Target, the ribonuclease VapC from Salinarimonas: METDGDLLDGTTAYLDANILIAFVERRHERLLGIVARARAGRISLVTSELTLAEVIVGPMRDGASELLSQYRELFSQPDLLDVAPVTRAVLERSGEIRAGDGVKLADAIHLATAEIAGCKVFLSSDRRIRPRAPMIRIGIEAVVDGR

Starting binder, a 92-residue minibinder: NSPAESERRRREILRAMREILERAIGILEKARDTGGDPEKALRKARVLIRAMTEQFEVDDPELKRRVEGARDVQDLIEYLKEYKRRVEEALQ

Backbone model:
């Protein structure tokens, strides 16, 4: 029975390529729980069109057509996953982030996308990722219900 | 890095801390009010406060000690509310 709220309930969380790969390919139990709560409308999930480009490279290289179809299907479910466009505003903000922090271009685009989308949480185990306040980075190990 | 830019960044961080403190307090209050598992609520609050202190480079040993060592939900709620009040005062 769900007597407690989850850490992410009522928030908008940004997922980058590593998180989506862990969900789709490794079926990470913590991410299965996050997605189930998002399907129930308790969590809003956001990513970027850039993320699609990142996650399909391996499947395309390997000829893994089933996996590729799974990613295409995931990115076609707007009620589950809000896939934000890579706009000029995102790209200009990513430039500001890179100028200040020296992060890789892809990371800066993800950070800018999350900012513009109003995300409160950036899901990443990479401690070098430092979102702009009030967004905070939370590692996936911390998203377990009460654990 | 001008004094005005430093002050804007300081206030931005303080507002973020207030928001994160509010979220931690809310988790704890929900568990208290609904009979939720106190250990789970304490762990969730610790996650938020650790993320806050690491990301914003908050060097506050008492905050760390009180949050990491808390064993009672109501006691932690009271401490975090007092801490939030201090953050709000710093925003004045």

The site lay mainly on the target's N-terminal loop (E2 to T11) and its C-terminal region (K120 to R147), where a loop from R130 to M135 leads into a strand at I136 and R137 and then a helix carrying E141 and A142. The binder faced it with helices 1 and 2 and the loop after helix 2. All structures and binding effects were computed predictions, not measurements. Each candidate was compared with its parent, the best design up to that point, and every change was made in the binder.

## Candidate 1: Q55R

Q55R, in helix 2, ranked far worse than the starting design. The glutamine had hydrogen-bonded to the target backbone at P131, M135 and R137 and rested against I136. With arginine, no reliable binding mode was predicted. A neutral amide can both donate and accept hydrogen bonds, and the longer, charged arginine probably could not fit the same backbone groups.

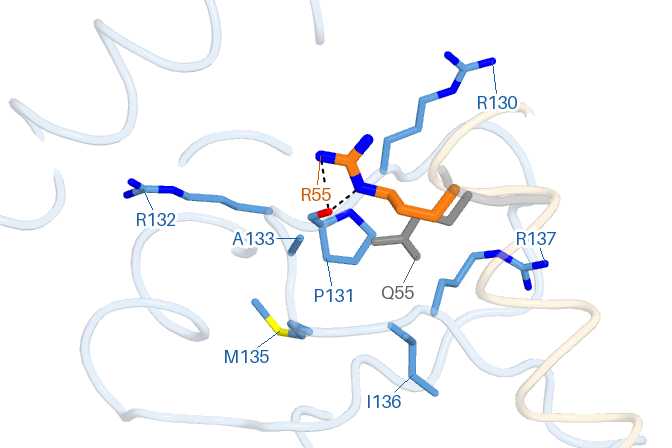
Q55R near target P131, M135, I136 and R137, with the old side chain in gray, the new one in orange and target residues in blue. Dashes in these pictures mark polar contacts in a single prediction; the description keeps to bonds found in a majority of the models.

## Candidate 2: K44L, A51M, E57D

Combining K44L and A51M in helix 2 with E57D in the following loop gave a far worse ranking. In the parent, K44 hydrogen-bonded to the backbone of target G5, A51 grazed target I136 to I138, and E57 formed a salt bridge with target R130. The candidate could not be placed with confidence. Methionine may have crowded the target strand, but no change was tested alone.

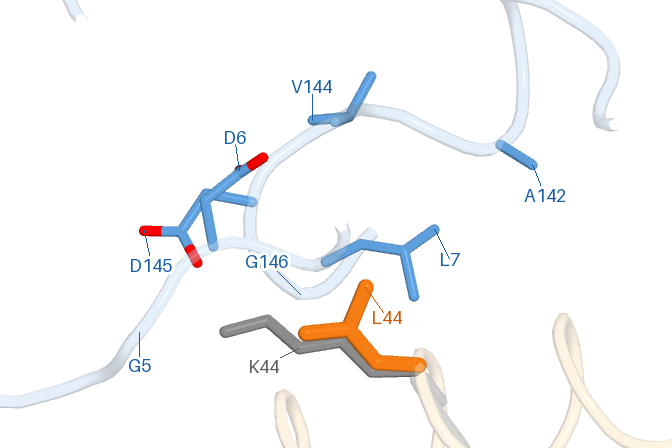
K44L, laid onto the parent's pose, near target G5, D6, L7 and V144.

## Candidate 3: R43N

The ranking hardly moved with R43N in helix 2. The arginine had only brushed target R147, and asparagine made no lasting contact. Elsewhere, binder K30 met target D4, while binder A16 lost contact with target A133. Position 43 appeared peripheral, and the parent was retained.

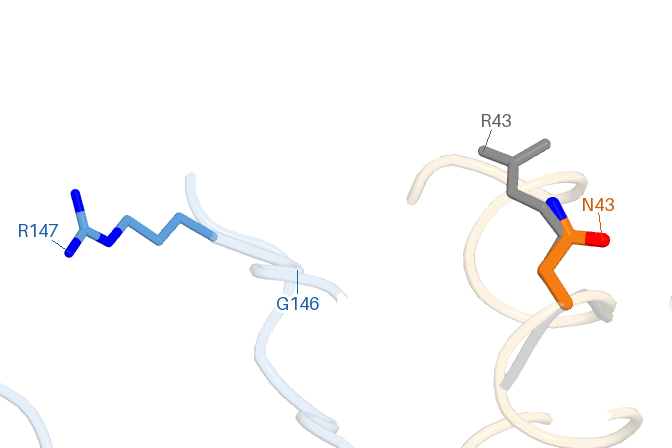
R43N beside target G146 and R147.

## Candidate 4: E19D, K44E, E57L

E19D in helix 1, K44E in helix 2 and E57L in the loop together ranked about level with the parent. D19 and L57 gave up the salt bridges to target K120 and R130. E44 lay against target D6 and L7, uncomfortably near the negative charge of D6, and binder K40 took over the hydrogen bond to the G5 backbone. Neither salt bridge seemed essential, although gains and losses could have cancelled. The changes were not kept.

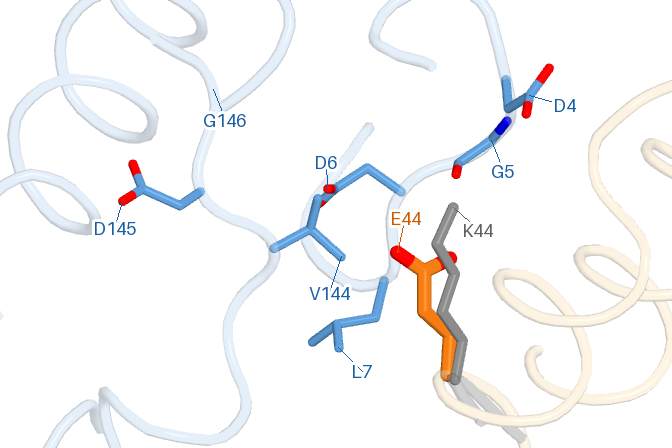
K44E near target G5, D6 and L7.

## Candidate 5: D37E

D37E, in the loop before helix 2, ranked neither better nor worse. Aspartate had made glancing contact with target D4, and glutamate found no stable partner, as might be expected at the rim of an interface. Binder R23 gained a hydrogen bond to the backbone of target D9, and binder A16 lost contact with target A133. The starting design remained the parent.

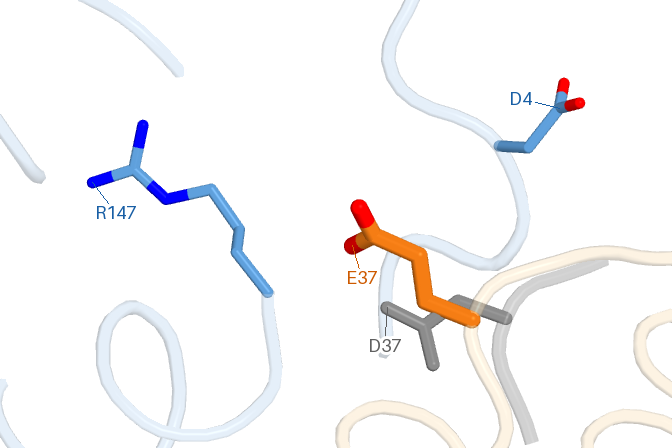
D37E with target D4 and R147.

## Candidate 6: E19F, K44F, L48Y

With E19F in helix 1 and K44F and L48Y in helix 2, the candidate ranked better and became the parent. Position 19 traded its salt bridge with target K120 for packing against L7, T11 and K120. Position 44 left the G5 backbone to lie on target V143 and V144. Where L48 had simply touched target L7, tyrosine contacted D6, L7 and A142 and hydrogen-bonded to the backbones of L7 and A142.

Binder R23 also bonded to the backbone of target D9, while binder E12 and A16 lost their contacts with target R132 and A133, respectively. Covering nonpolar surface with aromatic rings plausibly outweighed the lost polar interactions, but the benefit belonged to the set as a whole.

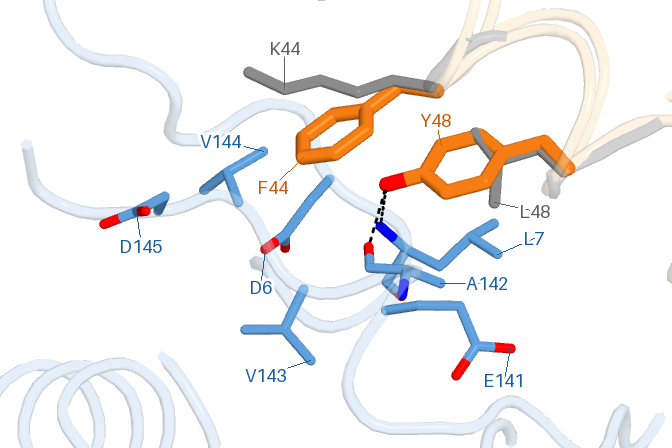
K44F and L48Y, with the earlier binder laid onto the new pose, near target D6, L7, A142, V143 and V144.

## Candidate 7: V47L

V47L, in helix 2, ranked better and was carried forward. Valine and leucine both lay against target E141 and A142, so no new partner accounted for the result. Leucine may have filled the space more completely, and it generally suits a helix better than the β-branched valine.

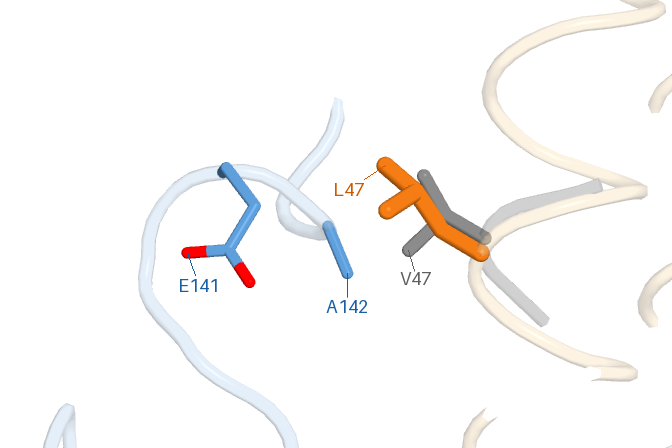
V47L against target E141 and A142.

## Candidate 8: E54G

A far worse ranking followed E54G in helix 2. The glutamate had formed a salt bridge with target R127, and its backbone had hydrogen-bonded to target R130. No dependable complex was predicted with glycine. The change removed the charge pair and may also have loosened the helix next to binder Q55 and F56; these effects could not be separated.

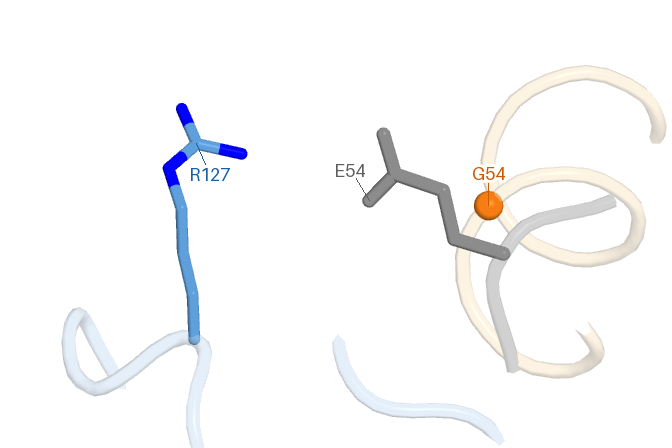
E54G opposite target R127.

## Candidate 9: F19E, Y48K, M52Y

F19E in helix 1, together with Y48K and M52Y in helix 2, ranked far worse, and the binder's placement became uncertain. In the parent, F19 covered target L7, T11 and K120, Y48 contacted D6, L7 and A142, and M52 lightly touched I136. Putting charges on both sides of L7 was a likely cost, though the starting design had tolerated E19. The bulkier Y52 may also have contributed.

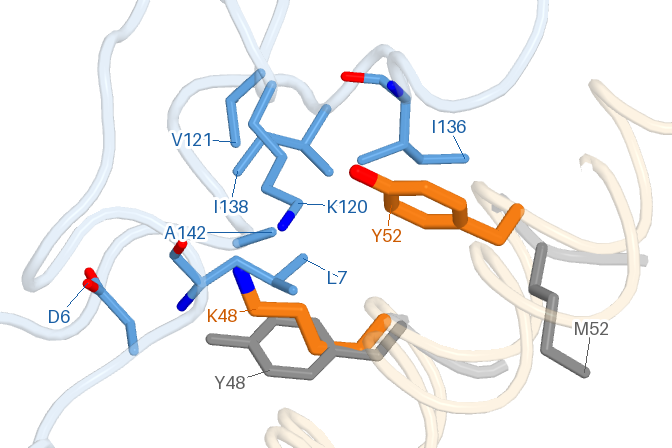
Y48K and M52Y, laid onto the parent's pose, near target D6, L7, I136 and A142.

## Candidate 10: M52L

On its own, M52L in helix 2 ranked worse. Both side chains made only marginal contact with target I136. Binder I27 and Y48, however, lost their packing against target D6, and binder R9 moved away from the like charge of target R132. Branched leucine may have shifted the binder's helices slightly; the direct contacts did not explain the decline.

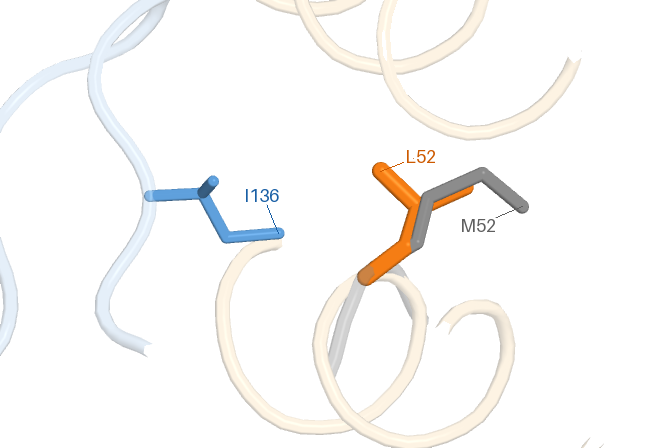
M52L next to target I136.

## Candidate 11: A16K

The helix 1 change A16K ranked far worse. Alanine had sat against target P134, and lysine yielded no credible binding mode. The helix probably passed too close to the proline to accommodate a long, charged side chain.

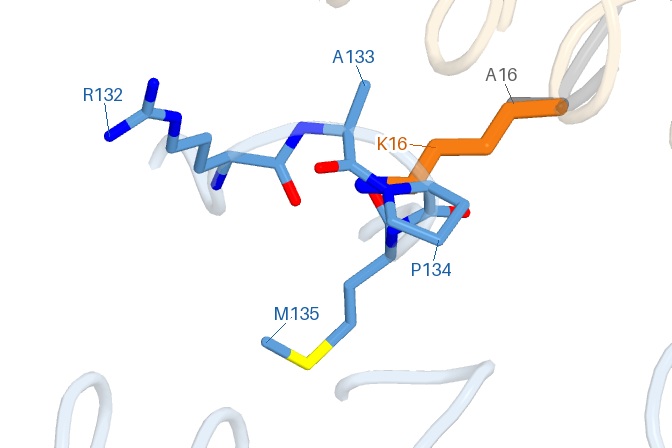
A16K, laid onto the parent's pose, facing target R132, A133, P134 and M135.

## Candidate 12: F56Y

F56Y added just a hydroxyl group in helix 2, yet ranked far worse. Phenylalanine had contacted target A133 and I136, whereas tyrosine kept only A133 and the binder shifted. Binder F19 left target L7 and T11, and binder R23 lost its bond to the D6 backbone. New contacts from binder F44 to L7 and Y48 to I138 did not compensate. This nonpolar spot apparently lacked room or a bonding partner for the hydroxyl.

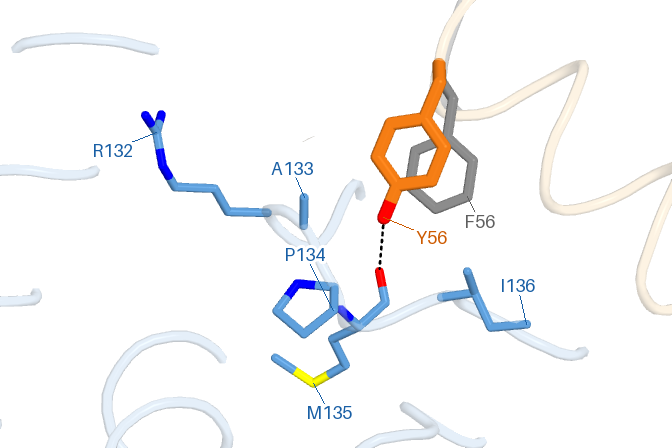
F56Y near target A133, P134 and I136.

## Candidate 13: A16M, R43E, Q55V

A16M in helix 1, with R43E and Q55V in helix 2, also ranked far worse. M16 reached beyond target P134 to K120 and I136, while binder F19 lost K120. E43 had no steady partner, whereas R43 had been near the like charge of target R30. V55 still touched target I136 but lost the hydrogen bonds to R130, P131, M135 and R137. Those losses and crowding at position 16 were both plausible causes, and the methionine's extra contacts did not rescue the candidate.

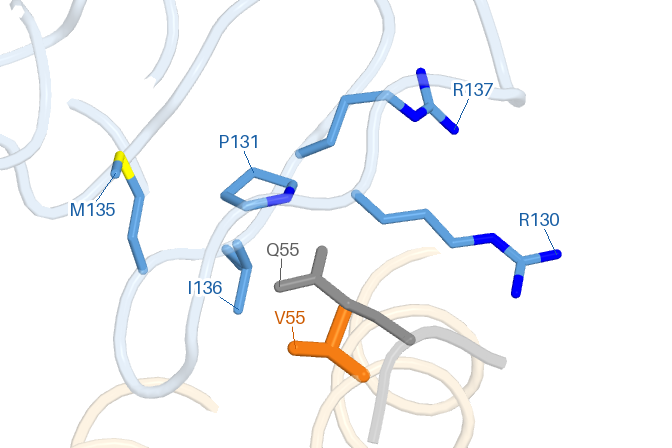
Q55V near target R130, P131, M135, I136 and R137.

## Candidate 14: L47Y

L47Y, in helix 2, left the ranking essentially unchanged. Tyrosine preserved leucine's contacts with target E141 and A142, reached I138, and hydrogen-bonded to E141 and the G139 backbone. Binder I27 gained target G5, but binder A51 and F56 both lost target I136, which may have offset these additions. Leucine was retained.

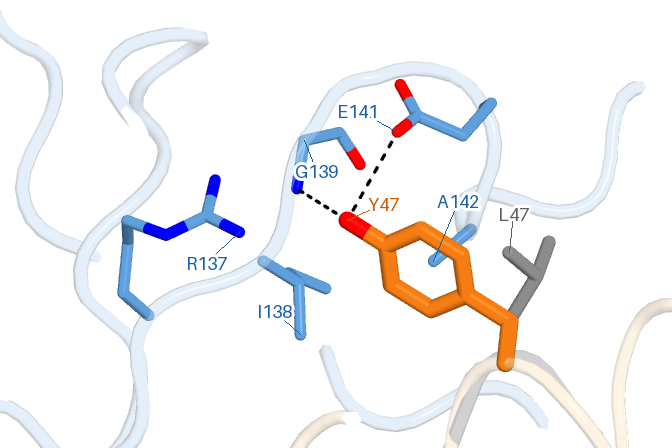
L47Y near target I138, G139, E141 and A142.

## Candidate 15: E57F

The candidate carrying E57F, in the loop after helix 2, ranked far worse and had no well-defined placement. In this parent the glutamate only skimmed target R130, and leucine had been tolerated here in candidate 4. The bulky ring was therefore a likelier cause than the missing charge, although the contacts did not show why.

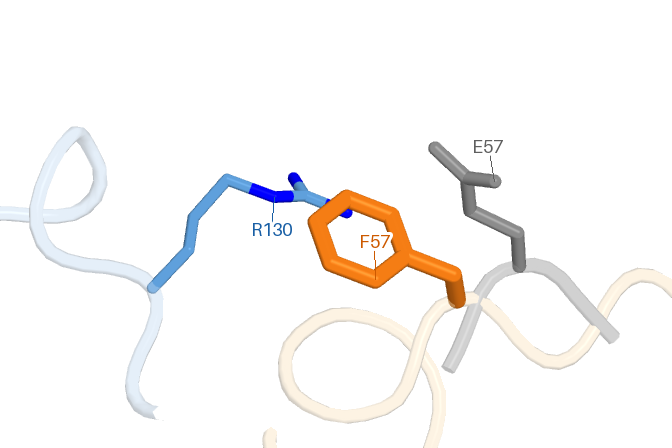
E57F, laid onto the parent's pose, beside target R130.

## Candidate 16: E12F, A31E, Q55E

E12F and A31E in helix 1, combined with Q55E in helix 2, ranked far worse, with no trustworthy complex predicted. E12 had rested on target A133, A31 had no regular target partner, and Q55 had bonded to the backbone at P131, M135 and R137. Glutamate resembles glutamine in shape but cannot normally donate hydrogen bonds to backbone carbonyls. That offered a possible explanation, without excluding the other changes.

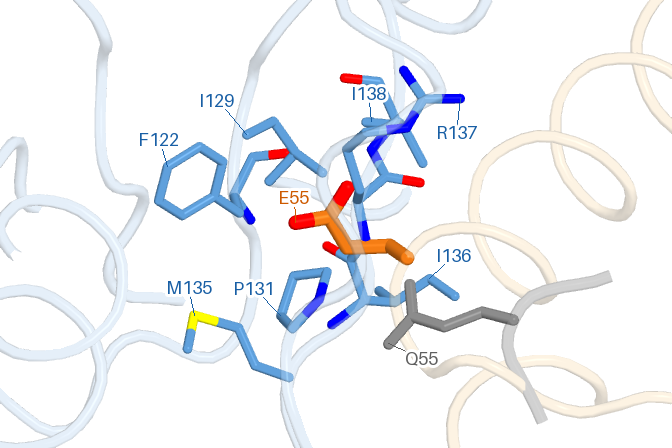
Q55E, laid onto the parent's pose, near target P131, M135, I136 and R137.

## Candidate 17: A16G

A16G, in helix 1, ranked better and was adopted. Alanine had pressed against target P134, which glycine scarcely touched. Binder I27 gained contact with target G5, and binder Q55 settled against target R137 while losing its bonds to the P131 and M135 backbones. Removing the methyl group may have let the binder seat more comfortably, consistent with the worse rankings of candidates carrying lysine or methionine here.

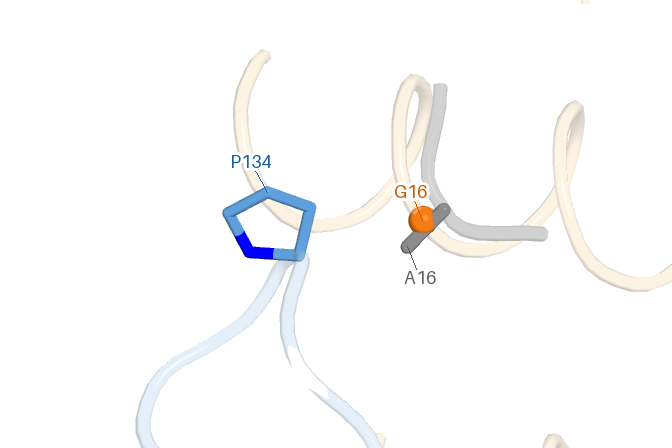
A16G facing target P134.

The best design overall carried A16G, E19F, K44F, V47L and L48Y. It ranked far better than the starting design, and its interface was predicted with confidence.

Final sequence: NSPAESERRRREILRGMRFILERAIGILEKARDTGGDPEKALRFARLYIRAMTEQFEVDDPELKRRVEGARDVQDLIEYLKEYKRRVEEALQ

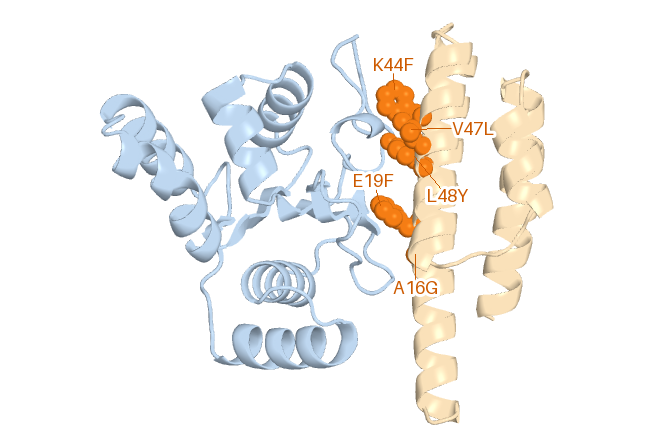
The final complex, with the target in pale blue, the binder in pale orange and the side chains that differ from the start as orange spheres.

The predictions favored broad nonpolar coverage of this target, supported by hydrogen bonds to its backbone. On one side, binder F19, F44 and Y48, tested as a group, covered target L7, T11, V121 and A142 to V144, and binder Y48 and R23 bonded to the backbone of the N-terminal loop. At position 47, leucine was preferred to valine against target E141 and A142, and tyrosine offered nothing further.

On the other side, binder I20, A51 and F56 gathered around target I136. The favored residues here were phenylalanine at 56, glutamine at 55 for the R137 backbone, glutamate at 54 near R127, methionine at 52, and a minimal side chain at 16 opposite P134. Binder positions 37 and 43 appeared tolerant, and the salt bridges from 19 and 57 seemed dispensable.

The predictions argued against long side chains at 16, replacing Q55, glycine at 54, a hydroxyl on the ring at 56 and phenylalanine at 57. Additional contacts did not reliably rank better, particularly when they came at the expense of existing packing on target L7 or I136.